# Tuning a minibinder against Cmr5

The target is the CRISPR type III-B/RAMP module-associated protein Cmr5.

Target sequence: MGNLEMMINNVAFKIVKEIENMKKEEKEWKKYKNEIEKALGVLSNDGVYAYWVYCKSKEIDKIFIEKIEPLMKYTKTTLNDGSYEEYFQKLSNDINDLLFFKEILERTLILARYHAKALGDD

Starting binder sequence: MTIEELRDLFEDAIENAETEDGLLQLRRAALRIFDRLFGDDEDPDEDREEFVEFIDDAVREQRRRLAA

Co-folded model of the target and the binder:
Amino acid sequence: MGNLEMMINNVAFKIVKEIENMKKEEKEWKKYKNEIEKALGVLSNDGVYAYWVYCKSKEIDKIFIEKIEPLMKYTKTTLNDGSYEEYFQKLSNDINDLLFFKEILERTLILARYHAKALGDD
Amino acid sequence: MTIEELRDLFEDAIENAETEDGLLQLRRAALRIFDRLFGDDEDPDEDREEFVEFIDDAVREQRRRLAA
Repeated sequence: MGNLEMMINNVAFKIVKEIENMKKEEKEWKKYKNEIEKALGVLSNDGVYAYWVYCKSKEIDKIFIEKIEPLMKYTKTTLNDGSYEEYFQKLSNDINDLLFFKEILERTLILARYHAKALGDD
Repeated sequence: MTIEELRDLFEDAIENAETEDGLLQLRRAALRIFDRLFGDDEDPDEDREEFVEFIDDAVREQRRRLAA
């Protein structure tokens, strides 16, 4: 398994782990579990900047933006001072890098969706 | 998120876009996200028309800057 493939797997597990922790604390875990599919749909159909806006709008960015930060190290754009808005704006100006990030984030969310099935519907 | 907050996020991105392809992609994304967030509202057509006009104005202004 290559370094990138390992990172994709680790990030996917981290997303699910955070949702599992919310379930144990009897918080809004089901909202976040259900958003994996919806956020993946936004990413796939509408692109990376739309994904960022969607996650912020649904207030799910703590999991779906912050926890995927390790994937950002595989792009030419640098996250400065934790400004995700700036990161995604700059990433959007490099089409090849943007499409690469879209692909690795899609793979990450697909794996997270698969693993999240173990959390149940209730 | 309010419609105004959505306008602000996309205006910021549009003002930083460096290519015509980037502008068109952002316009498409803005309209699709608007529909995802507000498409089920009681009377979305007027709000959507105002949003589209706002986005198109921002795109037109940035396109002008890129041509200068």

Nothing here was measured at the bench: both the structures and the effects on binding are computed predictions.

## Step 1: Leu9Ala/Asn16Gln/Arg36Ile

Leu9Ala/Asn16Gln/Arg36Ile leaves predicted binding about the same, so the starting design remains the current lead. In the binder's first helix, the short Ala9 keeps a backbone hydrogen bond to target Tyr49 but no longer reaches Val53 or Lys56, and Gln16 loses a hydrogen bond to target Gln89. In the second helix, Ile36 trades contact with target Val42 and a salt bridge to Asp46 for contact with Tyr54. The contacts don't explain why these losses cost so little.

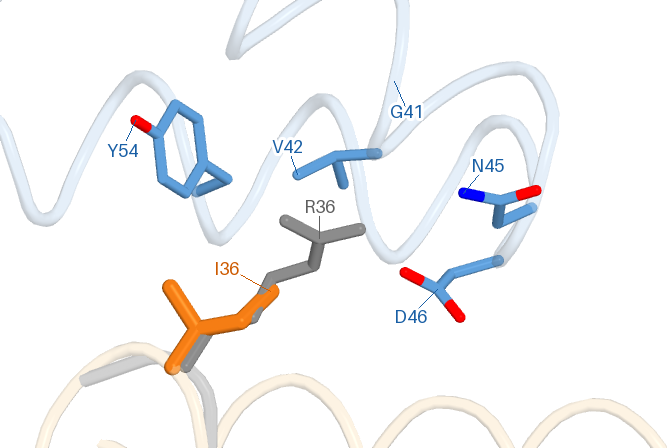
Arg36Ile beside target Val42, Asp46 and Tyr54, with the old side chain in gray, the new one in orange and target residues in blue. In every panel, a dashed line is a polar contact in that particular model; the text goes by what most predictions agree on, which may be fewer bonds.

## Step 2: Leu9Tyr/Arg32Tyr

Leu9Tyr/Arg32Tyr is predicted to diminish binding sharply. The larger Tyr9 keeps leucine's contacts and adds target Trp52 and Glu85. Tyr32, in the binder's second helix, still rests against target Asp46 but cannot replace arginine's salt bridge. Either the lost charge or the extra bulk could be responsible.

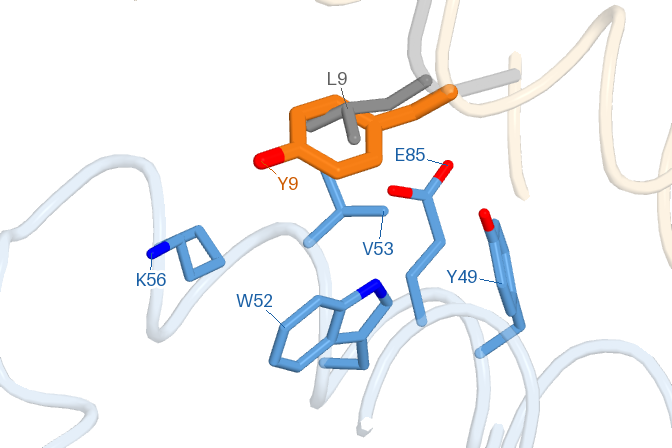
Leu9Tyr among target Tyr49, Trp52, Val53, Lys56 and Glu85.

## Step 3: Phe10Val/Ala29Asn

With Phe10Val/Ala29Asn, predicted binding is greatly diminished. In the current lead, Phe10 lies against target Tyr49 and Val53, while the binder's Ala29 just grazes target Asp46 and Ala50. The variant cannot be placed reliably, so its contacts are unknown. Plausibly, valine underfills a hydrophobic patch, or asparagine crowds a spot suited to a methyl group.

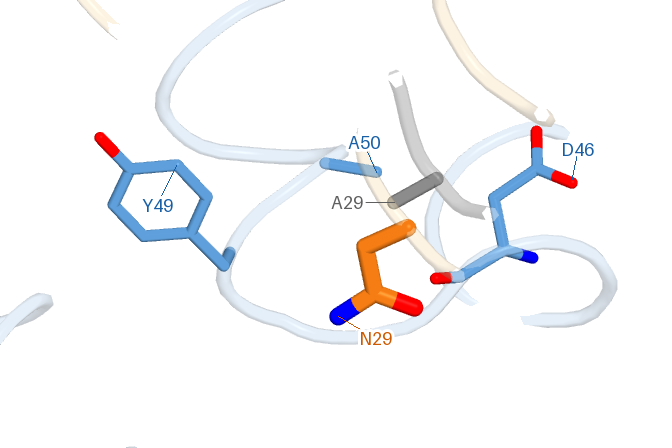
Ala29Asn near target Asp46, Tyr49 and Ala50.

## Step 4: Phe10Glu/Asp12Asn/Arg36Tyr

Phe10Glu/Asp12Asn/Arg36Tyr is predicted to diminish binding by a wide margin. Asn12 replaces a like-charge pairing with target Glu85 by a hydrogen bond. Tyr36 hydrogen-bonds to target Asp46, which gains a salt bridge from binder Arg28. Glu10, however, only skims target Tyr49 and Val53. Putting a charge where an aromatic ring covered those residues probably outweighs any benefit elsewhere.

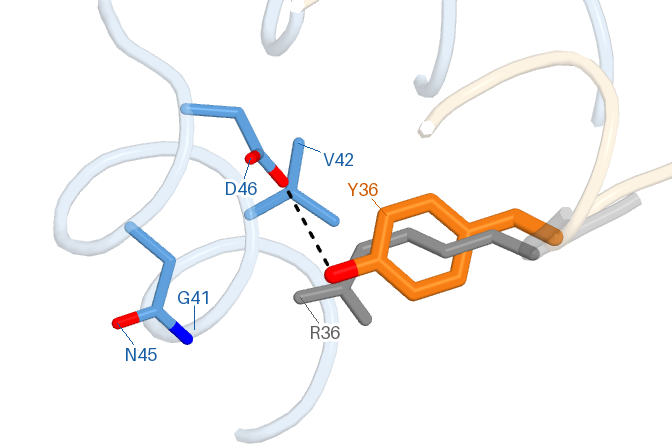
Arg36Tyr alongside target Val42, Asn45 and Asp46.

## Step 5: Arg32Lys/Arg36Tyr/Asp47Asn

Arg32Lys/Arg36Tyr/Asp47Asn is predicted to diminish binding. Both arginines form salt bridges with target Asp46 in the current lead, and neither replacement does: Lys32 simply touches it, despite being positive, and Tyr36 offers a hydrogen bond. Asn47, in the binder's third helix, has no lasting target contact. Weaker charge pairing at Asp46 is a reasonable explanation.

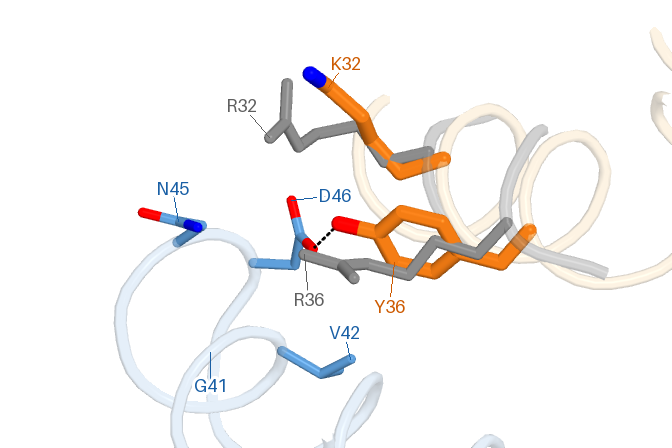
Arg36Tyr and Arg32Lys around target Val42, Asn45 and Asp46.

## Step 6: Phe10Glu/Glu18Leu

Predicted binding diminishes steeply with Phe10Glu/Glu18Leu. Leu18, in a binder loop, preserves the backbone hydrogen bond and packing with target Asn93. Glu10 again hardly engages target Tyr49 and Val53, and binder Leu9 slips off Val53 too. Since the loop's contacts survive, suspicion falls mainly on the loss of Phe10.

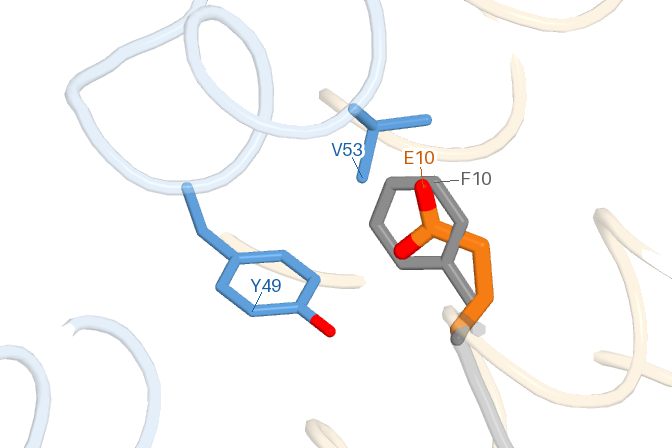
Phe10Glu facing target Tyr49 and Val53.

## Step 7: Leu26His/Ala29Leu/Arg36Met

Leu26His/Ala29Leu/Arg36Met is predicted to diminish binding severely, and no dependable bound arrangement emerges. All three sit in the binder's second helix. Histidine brings polarity where Leu26 meets target Tyr49, leucine adds bulk near target Ala50, and methionine removes a charge paired with target Asp46. Any of these could hurt, and their effects cannot be separated.

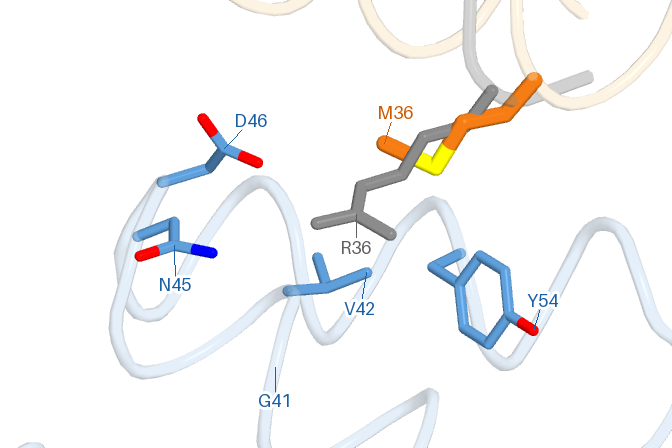
Arg36Met with target Val42, Asp46 and Tyr54.

## Step 8: Asp12Ser/Asp21Gln/Arg36Tyr

Asp12Ser/Asp21Gln/Arg36Tyr is predicted to boost binding, and this design becomes the current lead. Ser12 removes a negative charge beside target Glu85 and hydrogen-bonds to Gln89. Tyr36 stays against target Val42 and hydrogen-bonds to Asp46, while binder Arg28 picks up a salt bridge to that aspartate. Binder position 21 has no persistent contact before or after.

Relief of charge repulsion is a likely contributor, though no substitution is tested alone. Tyr36 also appears in the setbacks of steps 4 and 5, a reminder that a substitution cannot be judged apart from its companions.

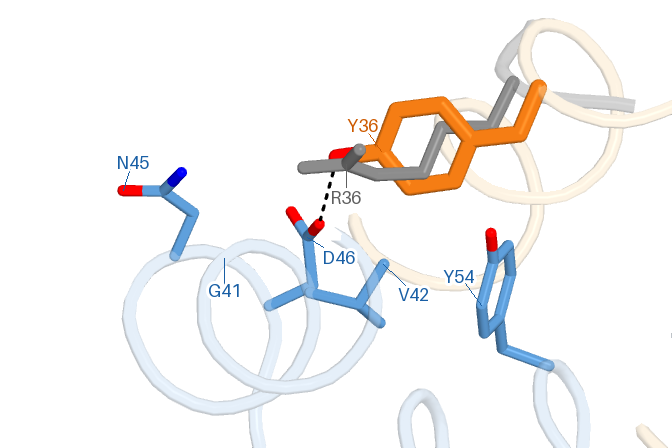
Arg36Tyr next to target Val42, Asp46 and Tyr54.

## Step 9: Leu6Met/Glu18Ser/Ala29Met

Leu6Met/Glu18Ser/Ala29Met strongly diminishes predicted binding, leaving the binder's placement uncertain. Beforehand, Leu6 brushes target Val53, Glu18 holds target Asn93, and Ala29 sits lightly by target Asp46 and Ala50. As in steps 3 and 7, enlarging binder residue 29 coincides with an unresolved complex, which suggests there is little room there.

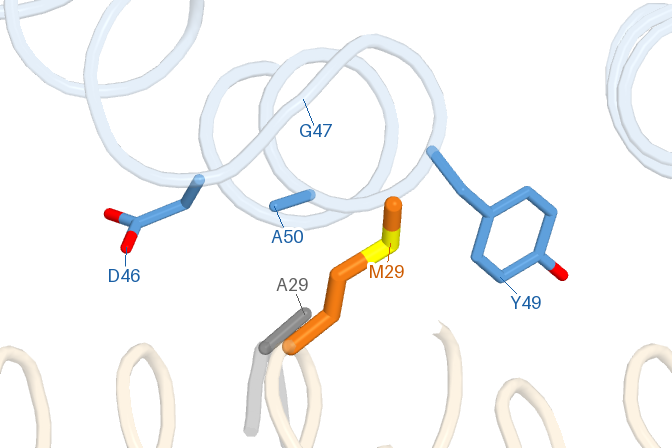
Ala29Met near target Asp46, Gly47, Tyr49 and Ala50.

## Step 10: Leu9Ile/Gly22Ala

Leu9Ile/Gly22Ala is predicted to boost binding, and both substitutions join the current lead. Ile9 keeps target Lys56 but gives up Val53, Glu85 and the backbone hydrogen bond to Tyr49. Ala22 makes glancing contact with target Ser92 and Asn93, where glycine had no steady partner. Elsewhere, binder Ala29 settles onto target Ala50, and Tyr36 loses its hydrogen bond to target Asp46.

These contacts don't readily explain a gain. Alanine favors helices more than glycine does, so it may steady the binder's second helix.

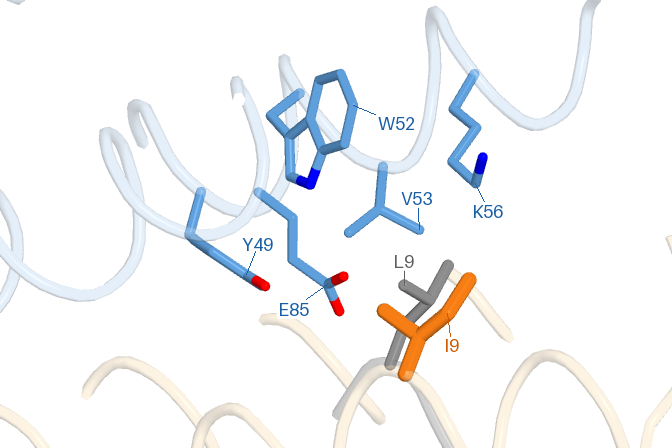
Leu9Ile among target Tyr49, Val53, Lys56 and Glu85.

## Step 11: Ile9Tyr/Ser12His/Arg32Asn

With Ile9Tyr/Ser12His/Arg32Asn, binding is predicted to diminish. Tyr9 spreads across target Trp52, Val53, Lys56 and Glu85, and His12 hydrogen-bonds to target Glu85 instead of Gln89. Asn32 offers target Asp46 a hydrogen bond in place of a salt bridge, while binder Arg28 loses its links to target Asn45 and Asp46. Echoing step 2, broader packing at position 9 seems unable to compensate for lost charge pairing.

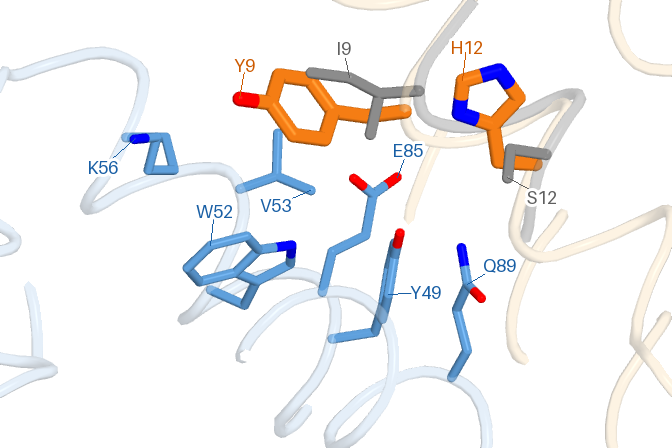
Ile9Tyr and Ser12His beside target Trp52, Lys56, Glu85 and Gln89.

## Step 12: Glu18Ser/Ile33Val/Leu37Gln

Glu18Ser/Ile33Val/Leu37Gln makes little difference to predicted binding and is not kept. Ser18 retains the backbone hydrogen bond to target Asn93 and swaps packing for further hydrogen bonding. In the second helix, Val33 touches target Ala50 and Val53 rather than Ala50 and Tyr54, and Gln37 hydrogen-bonds to target Ser57, which leucine leaned against. These look like even trades, and they make Ser18 a less likely culprit in step 9.

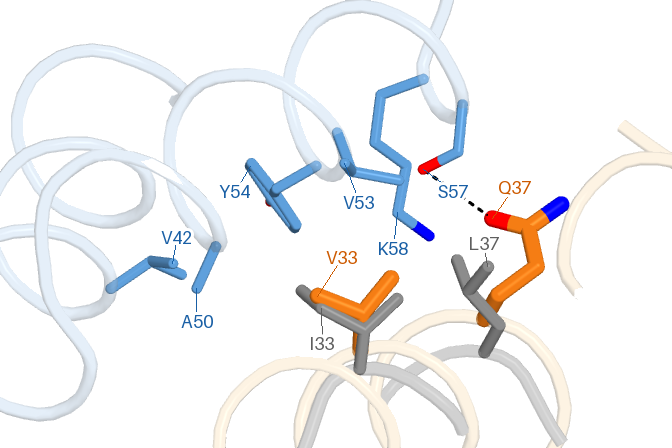
Ile33Val and Leu37Gln along target Ala50, Val53, Tyr54 and Ser57.

## Step 13: Gln25Asn/Arg32Lys/Ile33Val

Predicted binding holds roughly steady with Gln25Asn/Arg32Lys/Ile33Val, so the current lead stands. Binder residue 25 meets the target only faintly in either form, and Val33 repeats its shift from target Tyr54 to Val53. Lys32 loses the salt bridge to target Asp46, but Tyr36 regains its hydrogen bond there. Unlike in step 5, binder Arg28 also pairs with that aspartate, which may cushion the loss.

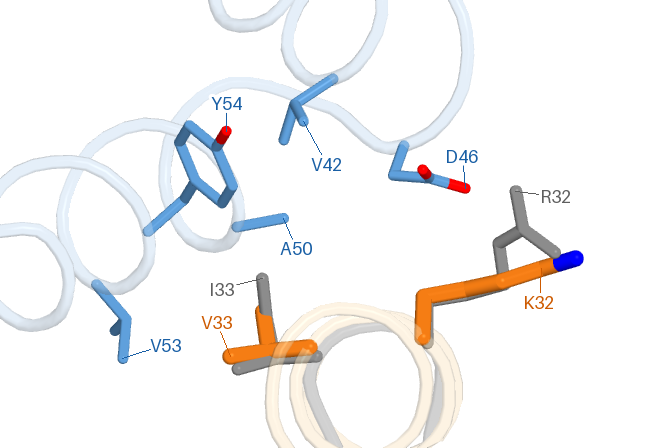
Ile33Val and Arg32Lys near target Asp46, Ala50, Val53 and Tyr54.

## Step 14: Phe10Tyr/Ala29Met/Tyr36Lys

Phe10Tyr/Ala29Met/Tyr36Lys is predicted to diminish binding drastically, and the modelled complex is too uncertain to read. The substitutions add a hydroxyl to the ring facing target Tyr49 and Val53, lengthen the side chain against target Ala50, and remove a ring from target Val42 and Tyr54. Crowding by Met29 fits the earlier pattern, although the other changes may contribute.

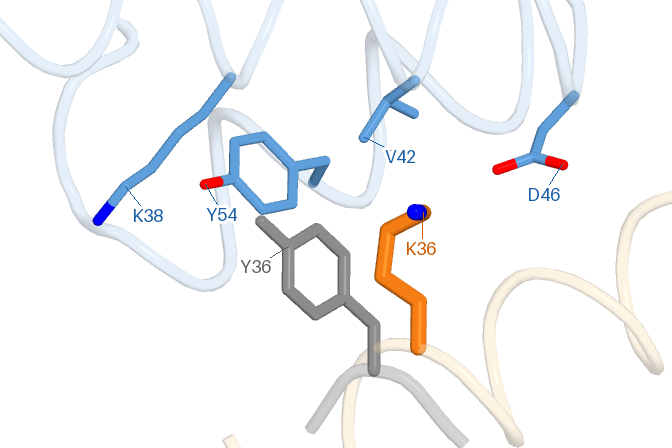
Tyr36Lys with target Lys38, Val42, Asp46 and Tyr54.

## Step 15: Gln25Phe/Leu26Pro

Gln25Phe/Leu26Pro greatly diminishes predicted binding. Neither new residue keeps a steady hold on the target, so Leu26's packing against target Tyr49 disappears along with Gln25's faint contacts. Binder Ala13 also loses touch with target Gln89. Proline lacks the backbone hydrogen that a helix uses for bonding, so it may distort the second helix as well.

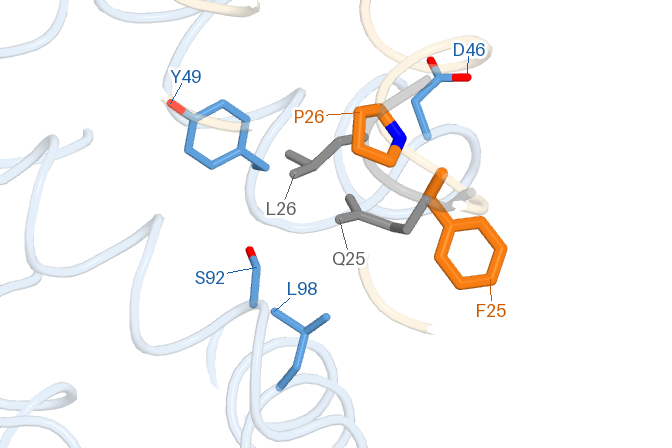
Gln25Phe and Leu26Pro opposite target Tyr49, Ser92 and Leu98.

## Step 16: Leu26Phe/Arg28His/Val59Ile

Leu26Phe/Arg28His/Val59Ile is predicted to boost binding, and all three are carried forward. Phe26 keeps the contact with target Tyr49 and extends to Ser92. His28 gives up arginine's salt bridge and its hydrogen bond to the backbone of target Asn45, instead nestling against target Asp46 and hydrogen-bonding to it. Binder Tyr36 engages Asp46 in the same way, leaving target Tyr54. Residue 59, in the binder's third helix, makes no sustained contact in either form.

Wider aromatic coverage and a closer fit around the aspartate could both help, but neither effect is isolated.

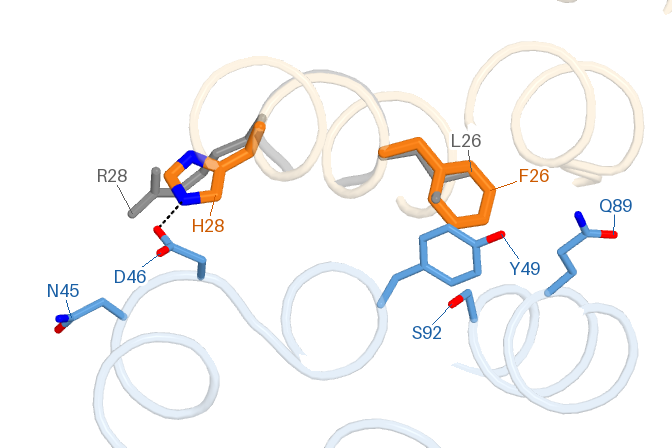
Arg28His and Leu26Phe beside target Asn45, Asp46, Tyr49 and Ser92.

## The resulting design

The step 16 design is the best overall. Relative to the start, it carries Leu9Ile/Asp12Ser/Asp21Gln/Gly22Ala/Leu26Phe/Arg28His/Arg36Tyr/Val59Ile, which together are predicted to boost binding greatly, with a confidently modelled interface.

Final binder sequence: MTIEELRDIFESAIENAETEQALLQFRHAALRIFDYLFGDDEDPDEDREEFVEFIDDAIREQRRRLAA

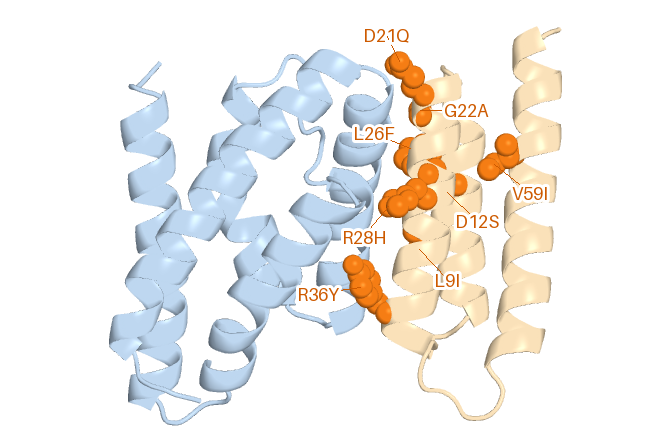
The final complex, with the target in pale blue, the binder in pale orange and side chains that differ from the start as orange spheres.

## What Cmr5 wants from a binder

The predictions favor hydrophobic cover over target Tyr49, Ala50 and Val53. The binder supplies it with phenylalanines at 10 and 26, alanines at 13 and 29, and isoleucine or valine at 33. Around target Asp46, they favor a cluster of charged and hydrogen-bonding partners, here the binder's Arg32, His28 and Tyr36.

Near target Glu85 and Gln89, a small, neutral, polar residue such as serine appears to suit binder position 12. Isoleucine at 9 and alanine at 22 are favored as a pair. Binder positions 18 and 37 look more forgiving: the backbone hydrogen bond from 18 to target Asn93 survives different side chains, and 37 can meet target Ser57 with either leucine or glutamine.

Because the substitutions come in groups, the warnings are inferences too. Every design that replaces Phe10, enlarges Ala29 or puts tyrosine at 9 is predicted to bind less well. The predictions also argue against proline at binder position 26, and against stripping target Asp46 of all its salt bridges.